Designing a minibinder against phosphotriesterase

The site on bacterial phosphotriesterase considered here poses a mixed chemical problem. Its aromatic side chains, several of them on loops, lie among acidic and basic ones, so a binder must cover nonpolar surface without leaving nearby charges deprived of water or a partner. All structures and binding effects described here are computed, and none has been tested experimentally.

The target sequence is: MNDFKFWGWDKKPRTMLRFIKPGDIFCVKLNDKKYIFGRIISKIFFGRVAEIFNYVSSTPEIEVEYIDSSKRMFAPIVLDSYTLFDRKFEKEADWRIIGHQNDYIPTDVDDVYFTFGEGAYCKKVDIWDNKTLISESEAKKLPKLAPQCDFDVKQLLKEYIKLE

The starting minibinder, 79 residues long, is: MKEYTEVKGKVLVRGYLLEVILKSIDKNKIRYTISLIKGDSISDKLEDKIKDIIFKIILKSKEPLEIILNEILKELEKL

Each mutant is made from and compared with the parent, the best design so far. All mutations are in the binder.

The first mutant, I37E with F55Y, is predicted to be deleterious. In the parent, Ile37 on strand 3 rests against target Glu118, and Phe55 on helix 1 meets target Tyr82, Arg87 and Phe89. The mutant cannot be placed reliably on the target. Repulsion between glutamates or the cost of burying a hydroxyl may be responsible.

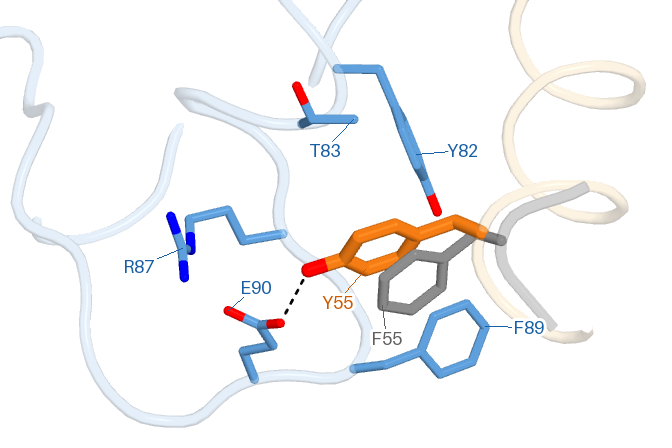
F55Y beside target Tyr82, Arg87 and Phe89, with the old side chain gray, the new one orange and target residues blue. Throughout, dashed lines are the polar contacts of just the one model drawn; some don't hold up in repeat predictions, and the text doesn't count them.

Combining D48L and K51H on helix 1 is predicted to be beneficial, and this mutant becomes the parent. Asp48 sits near a like charge, target Asp86, whereas Leu48 lies against target Tyr82. His51 contacts target Phe46 and Tyr82, giving up the lysine's salt bridge to target Asp80 and its hydrogen bond to the Phe46 backbone. Less repulsion and better aromatic coverage plausibly outweigh those losses.

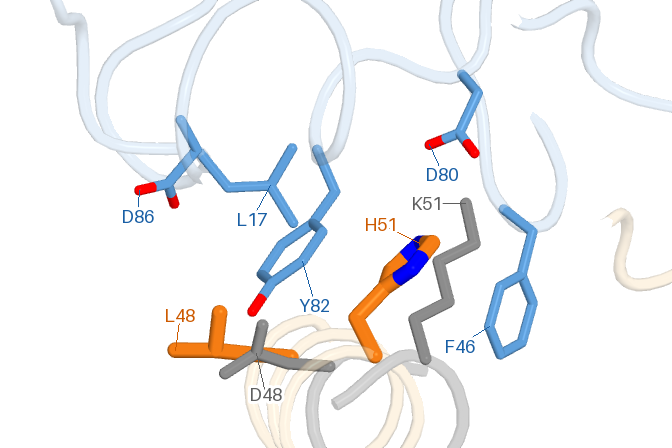
D48L and K51H near target Phe46, Asp80, Tyr82 and Asp86.

For K38I with E47V, the prediction is deleterious. Both positions keep their target neighbors, Tyr121 and Phe46 respectively, but valine cannot form Glu47's salt bridge to target Lys43. That loss may contribute, as may contacts lost elsewhere, including binder Leu36 with target Phe116.

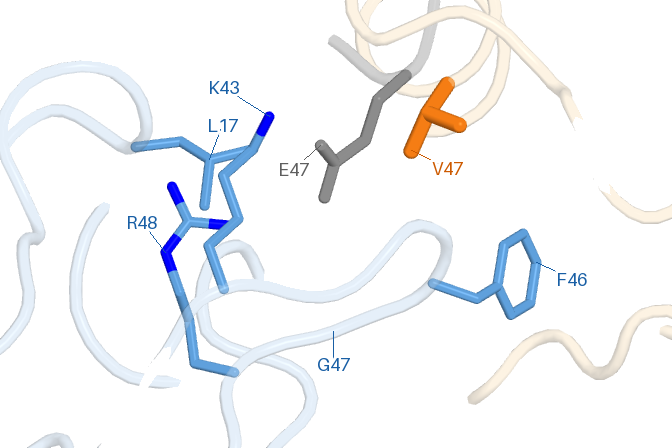
E47V near target Lys43 and Phe46.

I37R together with L59I is predicted to be strongly deleterious. The parent's Ile37 contacts target Glu118, while its Leu59 only grazes target Phe89. Arginine might seem suited to a glutamate, but no dependable complex emerges, leaving the cause unresolved.

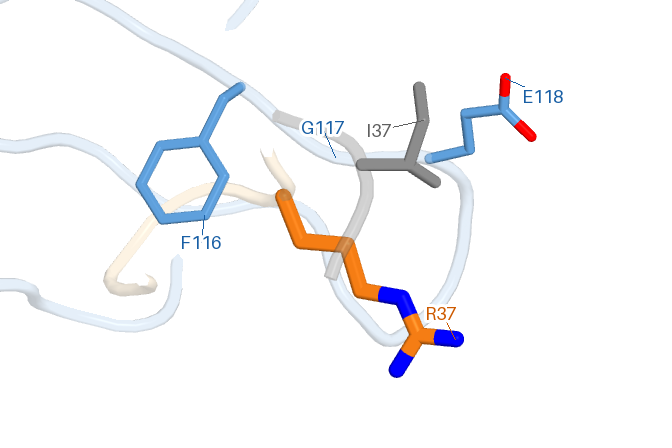
I37R overlaid on the parent's pose, near target Phe116, Gly117 and Glu118.

The loop mutation D44E is predicted to be neutral and is not kept. The longer acid preserves the salt bridge to target Lys43 and adds one to target Arg48. Its greater flexibility and the cost of shedding water may cancel the gain.

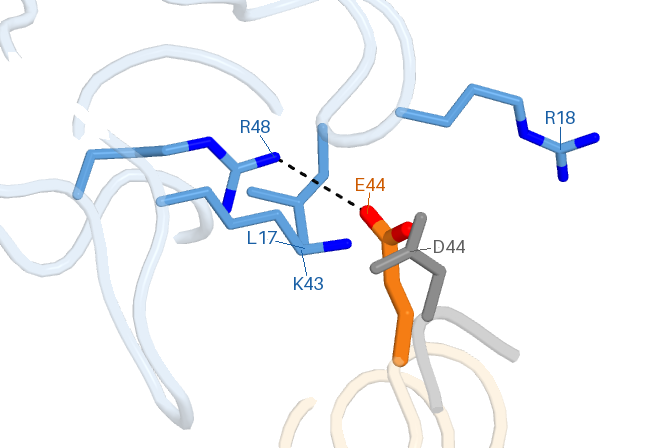
D44E with target Lys43 and Arg48.

A strongly deleterious effect is predicted for S35P, L36H, D40N and F55L together. The parent's Ser35 and Asp40 hardly reach the target, but Leu36 lies against target Phe45 and Phe116, and Phe55 against the patch around target Phe89. The mutant has no reliable placement. Proline may distort strand 3, and two hydrophobic contacts are altered at the same time.

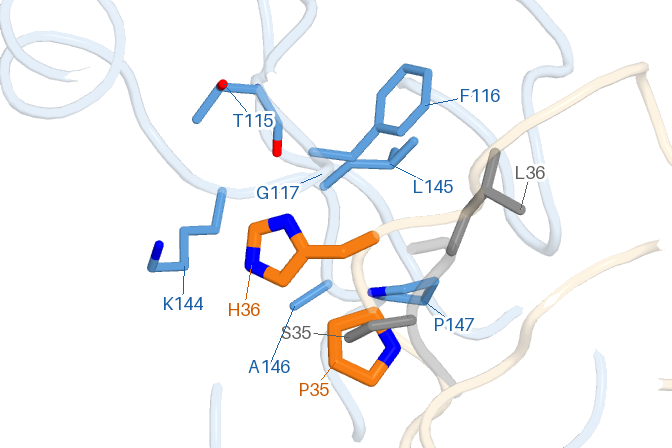
S35P and L36H overlaid on the parent's pose, near target Phe116, Gly117, Leu145 and Ala146.

The mutant carrying I34L, K38Q and L48D is also predicted to be strongly deleterious. Leu34 retains contact with target Phe46, but Gln38 loses target Tyr121. Asp48 leaves target Tyr82 and again lies near Asp86, which supports, without isolating, the idea that an acid is unwelcome there.

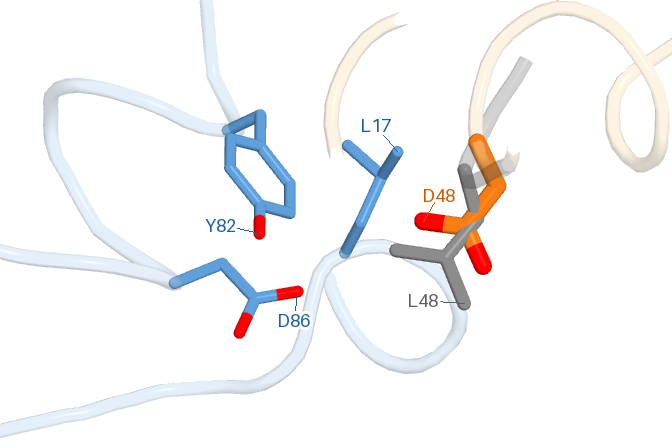
L48D near target Leu17, Tyr82 and Asp86.

Pairing H51Y with F55Q is predicted to be strongly deleterious. Tyr51 keeps the histidine's contacts and adds a hydrogen bond to the backbone of target Phe46. Gln55 still reaches target Tyr82 and Phe89 but loses Arg87 and Lys88. An amide probably substitutes poorly for a ring among aromatic and cationic groups, although the bulkier Tyr51 may share the blame.

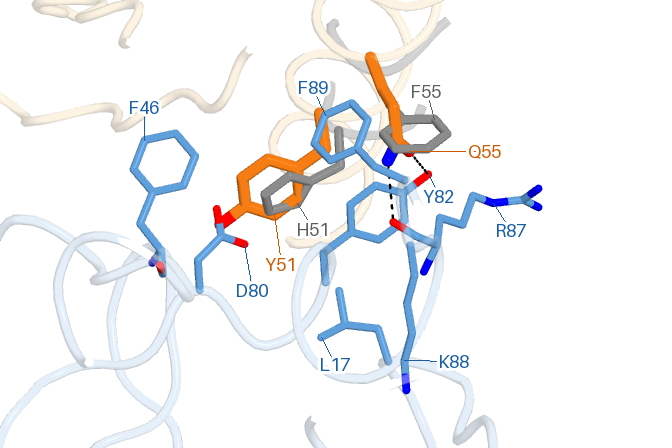
H51Y and F55Q with target Phe46, Tyr82, Arg87, Lys88 and Phe89.

Together, I34L, D40F, L48A and L59F are predicted to be strongly deleterious. Alanine shortens the side chain that covers target Tyr82, large rings replace residues that only skim target Lys131 and Phe89, and position 34 changes shape beside target Phe46. Without a trustworthy complex, these effects cannot be separated.

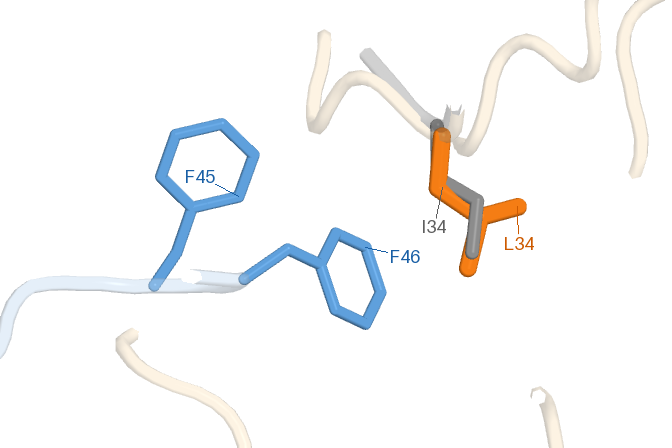
I34L beside target Phe45 and Phe46.

For K10E, S35E, F55Q and L59F, the prediction is again strongly deleterious, with no well-defined binding mode. On strand 1, K10E reverses a charge that pairs with target Glu118. S35E adds an acid near nonpolar target Phe45, Leu145 and Ala146. Either could hurt, as could losing the ring at 55, and a new ring at 59 does not rescue the combination.

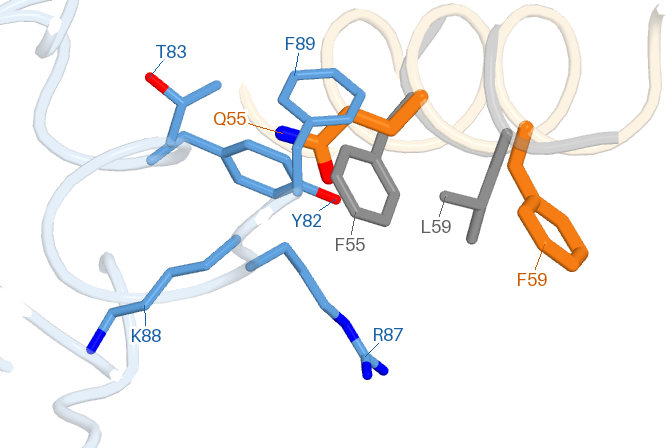
F55Q and L59F overlaid on the parent's pose, near target Tyr82, Arg87 and Phe89.

I37V with D44E is predicted to be neutral, so the parent stands. Valine, branched and nonpolar like isoleucine, maintains the contact with target Glu118. Glu44 keeps the salt bridge to target Lys43 and also touches Arg18, with no evident advantage.

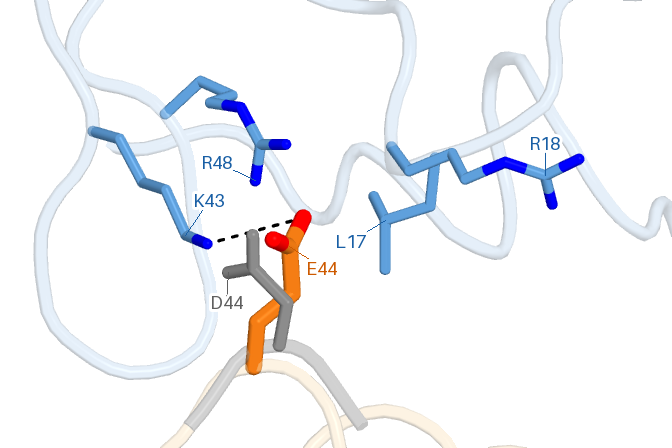
D44E with target Arg18 and Lys43.

K38R alone is predicted to be beneficial and is carried forward. Both side chains extend from strand 3 to target Tyr121, so the contacts do not explain the gain. One possibility is that the flat guanidinium group suits an aromatic ring better than lysine's ammonium does.

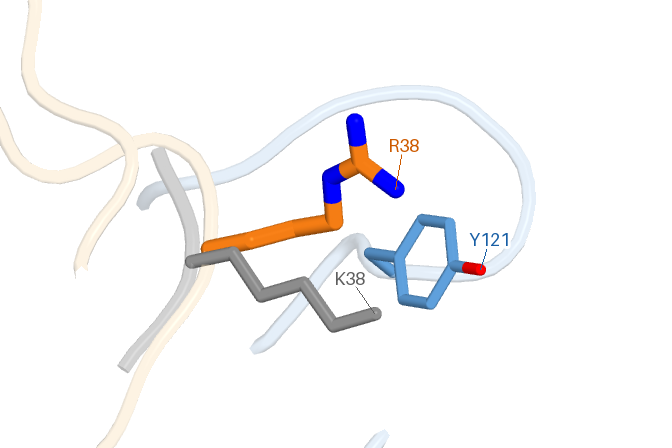
K38R beside target Tyr121.

The combination of E3D, I25S, S41D and F55L is predicted to be deleterious. Asp3 retains the salt bridge to target Lys158, and Ser25 still touches target Phe151. Asp41 trades a hydrogen bond with target Asp129 for a salt bridge with Lys131. The likeliest liability is Leu55, which merely brushes target Tyr82 and no longer reaches Arg87, Lys88 or Phe89.

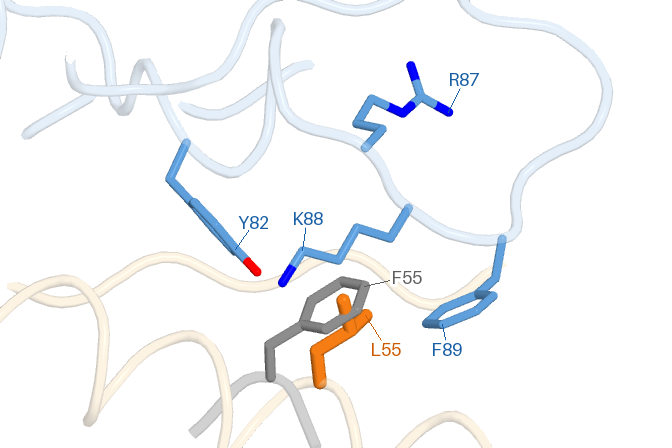
F55L near target Tyr82, Arg87, Lys88 and Phe89.

I37V with F55Q is predicted to be strongly deleterious. Val37 has only a glancing contact with target Glu118, Gln55 finds no stable partner, and binder Arg31 and Tyr32 both lose target Phe89. Since I37V is tolerated alongside D44E, losing Phe55 is probably the main cause.

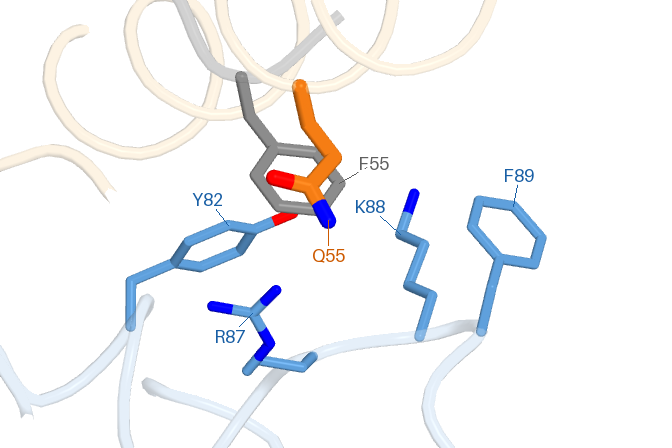
F55Q near target Tyr82, Arg87, Lys88 and Phe89.

Introducing I25M, T33W and R38M is predicted to be strongly deleterious, and the mutant's position on the target is uncertain. The parent's small Thr33 fits against target Ala146 and Pro147, where tryptophan may lack room. Met38 also removes the positive charge beside target Tyr121, while the effect of Met25 near target Phe151 is unknown.

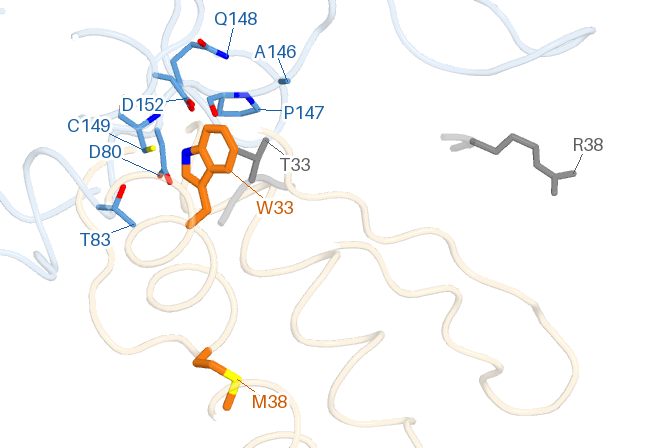
T33W and R38M overlaid on the parent's pose, with target Ala146, Pro147, Cys149 and Asp152.

A strongly deleterious result is predicted for E3Q, R38K, S41Q and I50V. Gln3 loses the salt bridge to target Lys158, and Gln41 loses the hydrogen bond to target Asp129. Lys38 and Val50 keep their target partners, Tyr121 and Phe46, but R38K undoes an earlier gain. Several losses may add up.

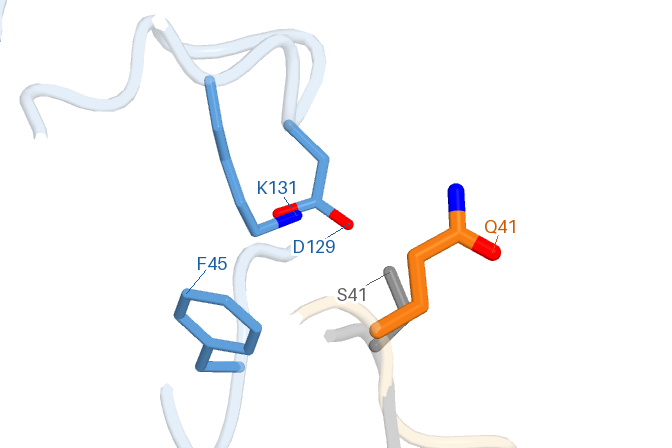
S41Q near target Phe45, Asp129 and Lys131.

I25K, Y32F and S41D are jointly predicted to be beneficial, and all enter the parent. On strand 3, Phe32 keeps the tyrosine's contacts with target Thr83 and Phe89 and adds Tyr82, perhaps fitting better without the hydroxyl. On strand 2, Lys25 stays against target Phe151, now joined by binder Lys23 and Arg31, giving that ring a cationic surround. Asp41 loses the hydrogen bond to target Asp129, while binder Tyr4 gains one to target Asp152. No single mutation can be credited.

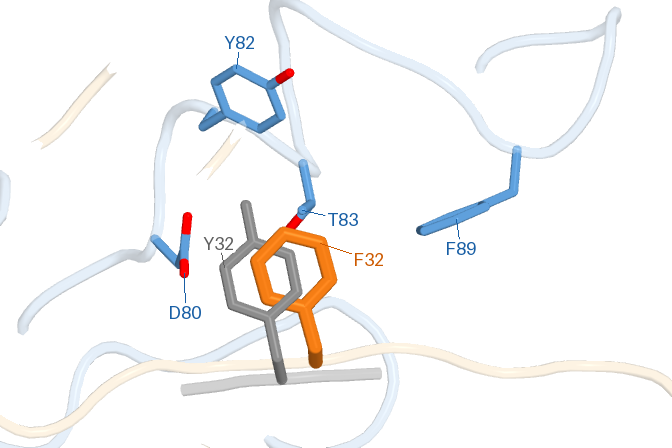
Y32F with target Tyr82, Thr83 and Phe89.

The mutant with I34L, S35I, E47L and L48I is predicted to be beneficial and is adopted. Leu34 loosens its contact with target Phe46, but Ile35 settles against target Ala146, which serine scarcely reaches. Leu47 offers target Phe46 a hydrocarbon in place of an acid, and Ile48 spans target Tyr82 and Leu17. Broader nonpolar coverage is a plausible explanation. Unlike E47V earlier, E47L replaces a glutamate that no longer pairs with target Lys43.

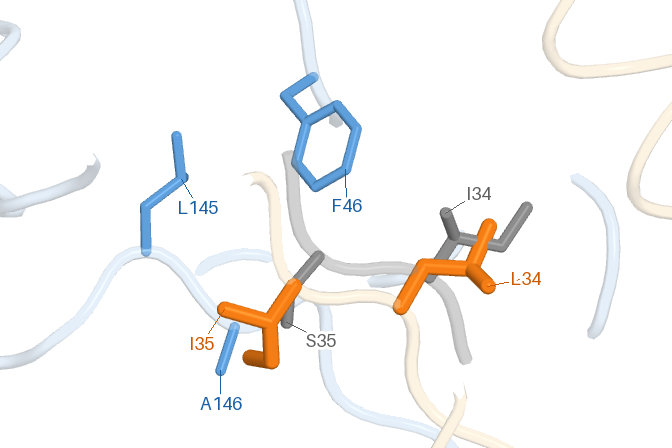
I34L and S35I near target Phe46, Leu145 and Ala146.

This mutant is the best design overall and is predicted to be far better than the start. It carries I25K, Y32F, I34L, S35I, K38R, S41D, E47L, D48I and K51H.

Its sequence is: MKEYTEVKGKVLVRGYLLEVILKSKDKNKIRFTLILIRGDDISDKLLIKIHDIIFKIILKSKEPLEIILNEILKELEKL

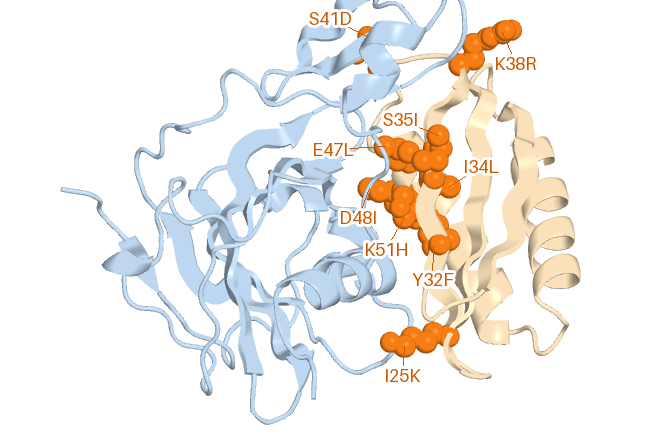
The final complex, with the target pale blue, the binder pale orange and side chains that differ from the start as orange spheres.

The predictions favor a binder that covers the target's aromatic residues with helix 1 and strand 3. On the helix, they favor Phe55 against target Tyr82, Arg87 and Phe89; every mutant replacing it fares worse, although none changes it alone. Nearby, they favor His51 and aliphatic side chains at 47 and 48, facing target Phe46 and Tyr82. On the strand, the preferred pattern is Phe32, a small Thr33, nonpolar residues from 34 to 37, and arginine at 38, which pairs with target Glu118 in the final model. Binder Leu36 contacts target Phe45, Phe46 and Phe116 and shares a backbone hydrogen bond with Gly117.

Around this core, the favored design sets long basic side chains against target Phe151, and acids at 3 and 44 opposite target Lys158 and Lys43. Judging from combined mutations, the predictions disfavor an acid at 48 beside target Asp86, a charge at 37, great bulk at 33 and proline in strand 3. An added salt bridge or hydrogen bond does not by itself ensure a predicted gain.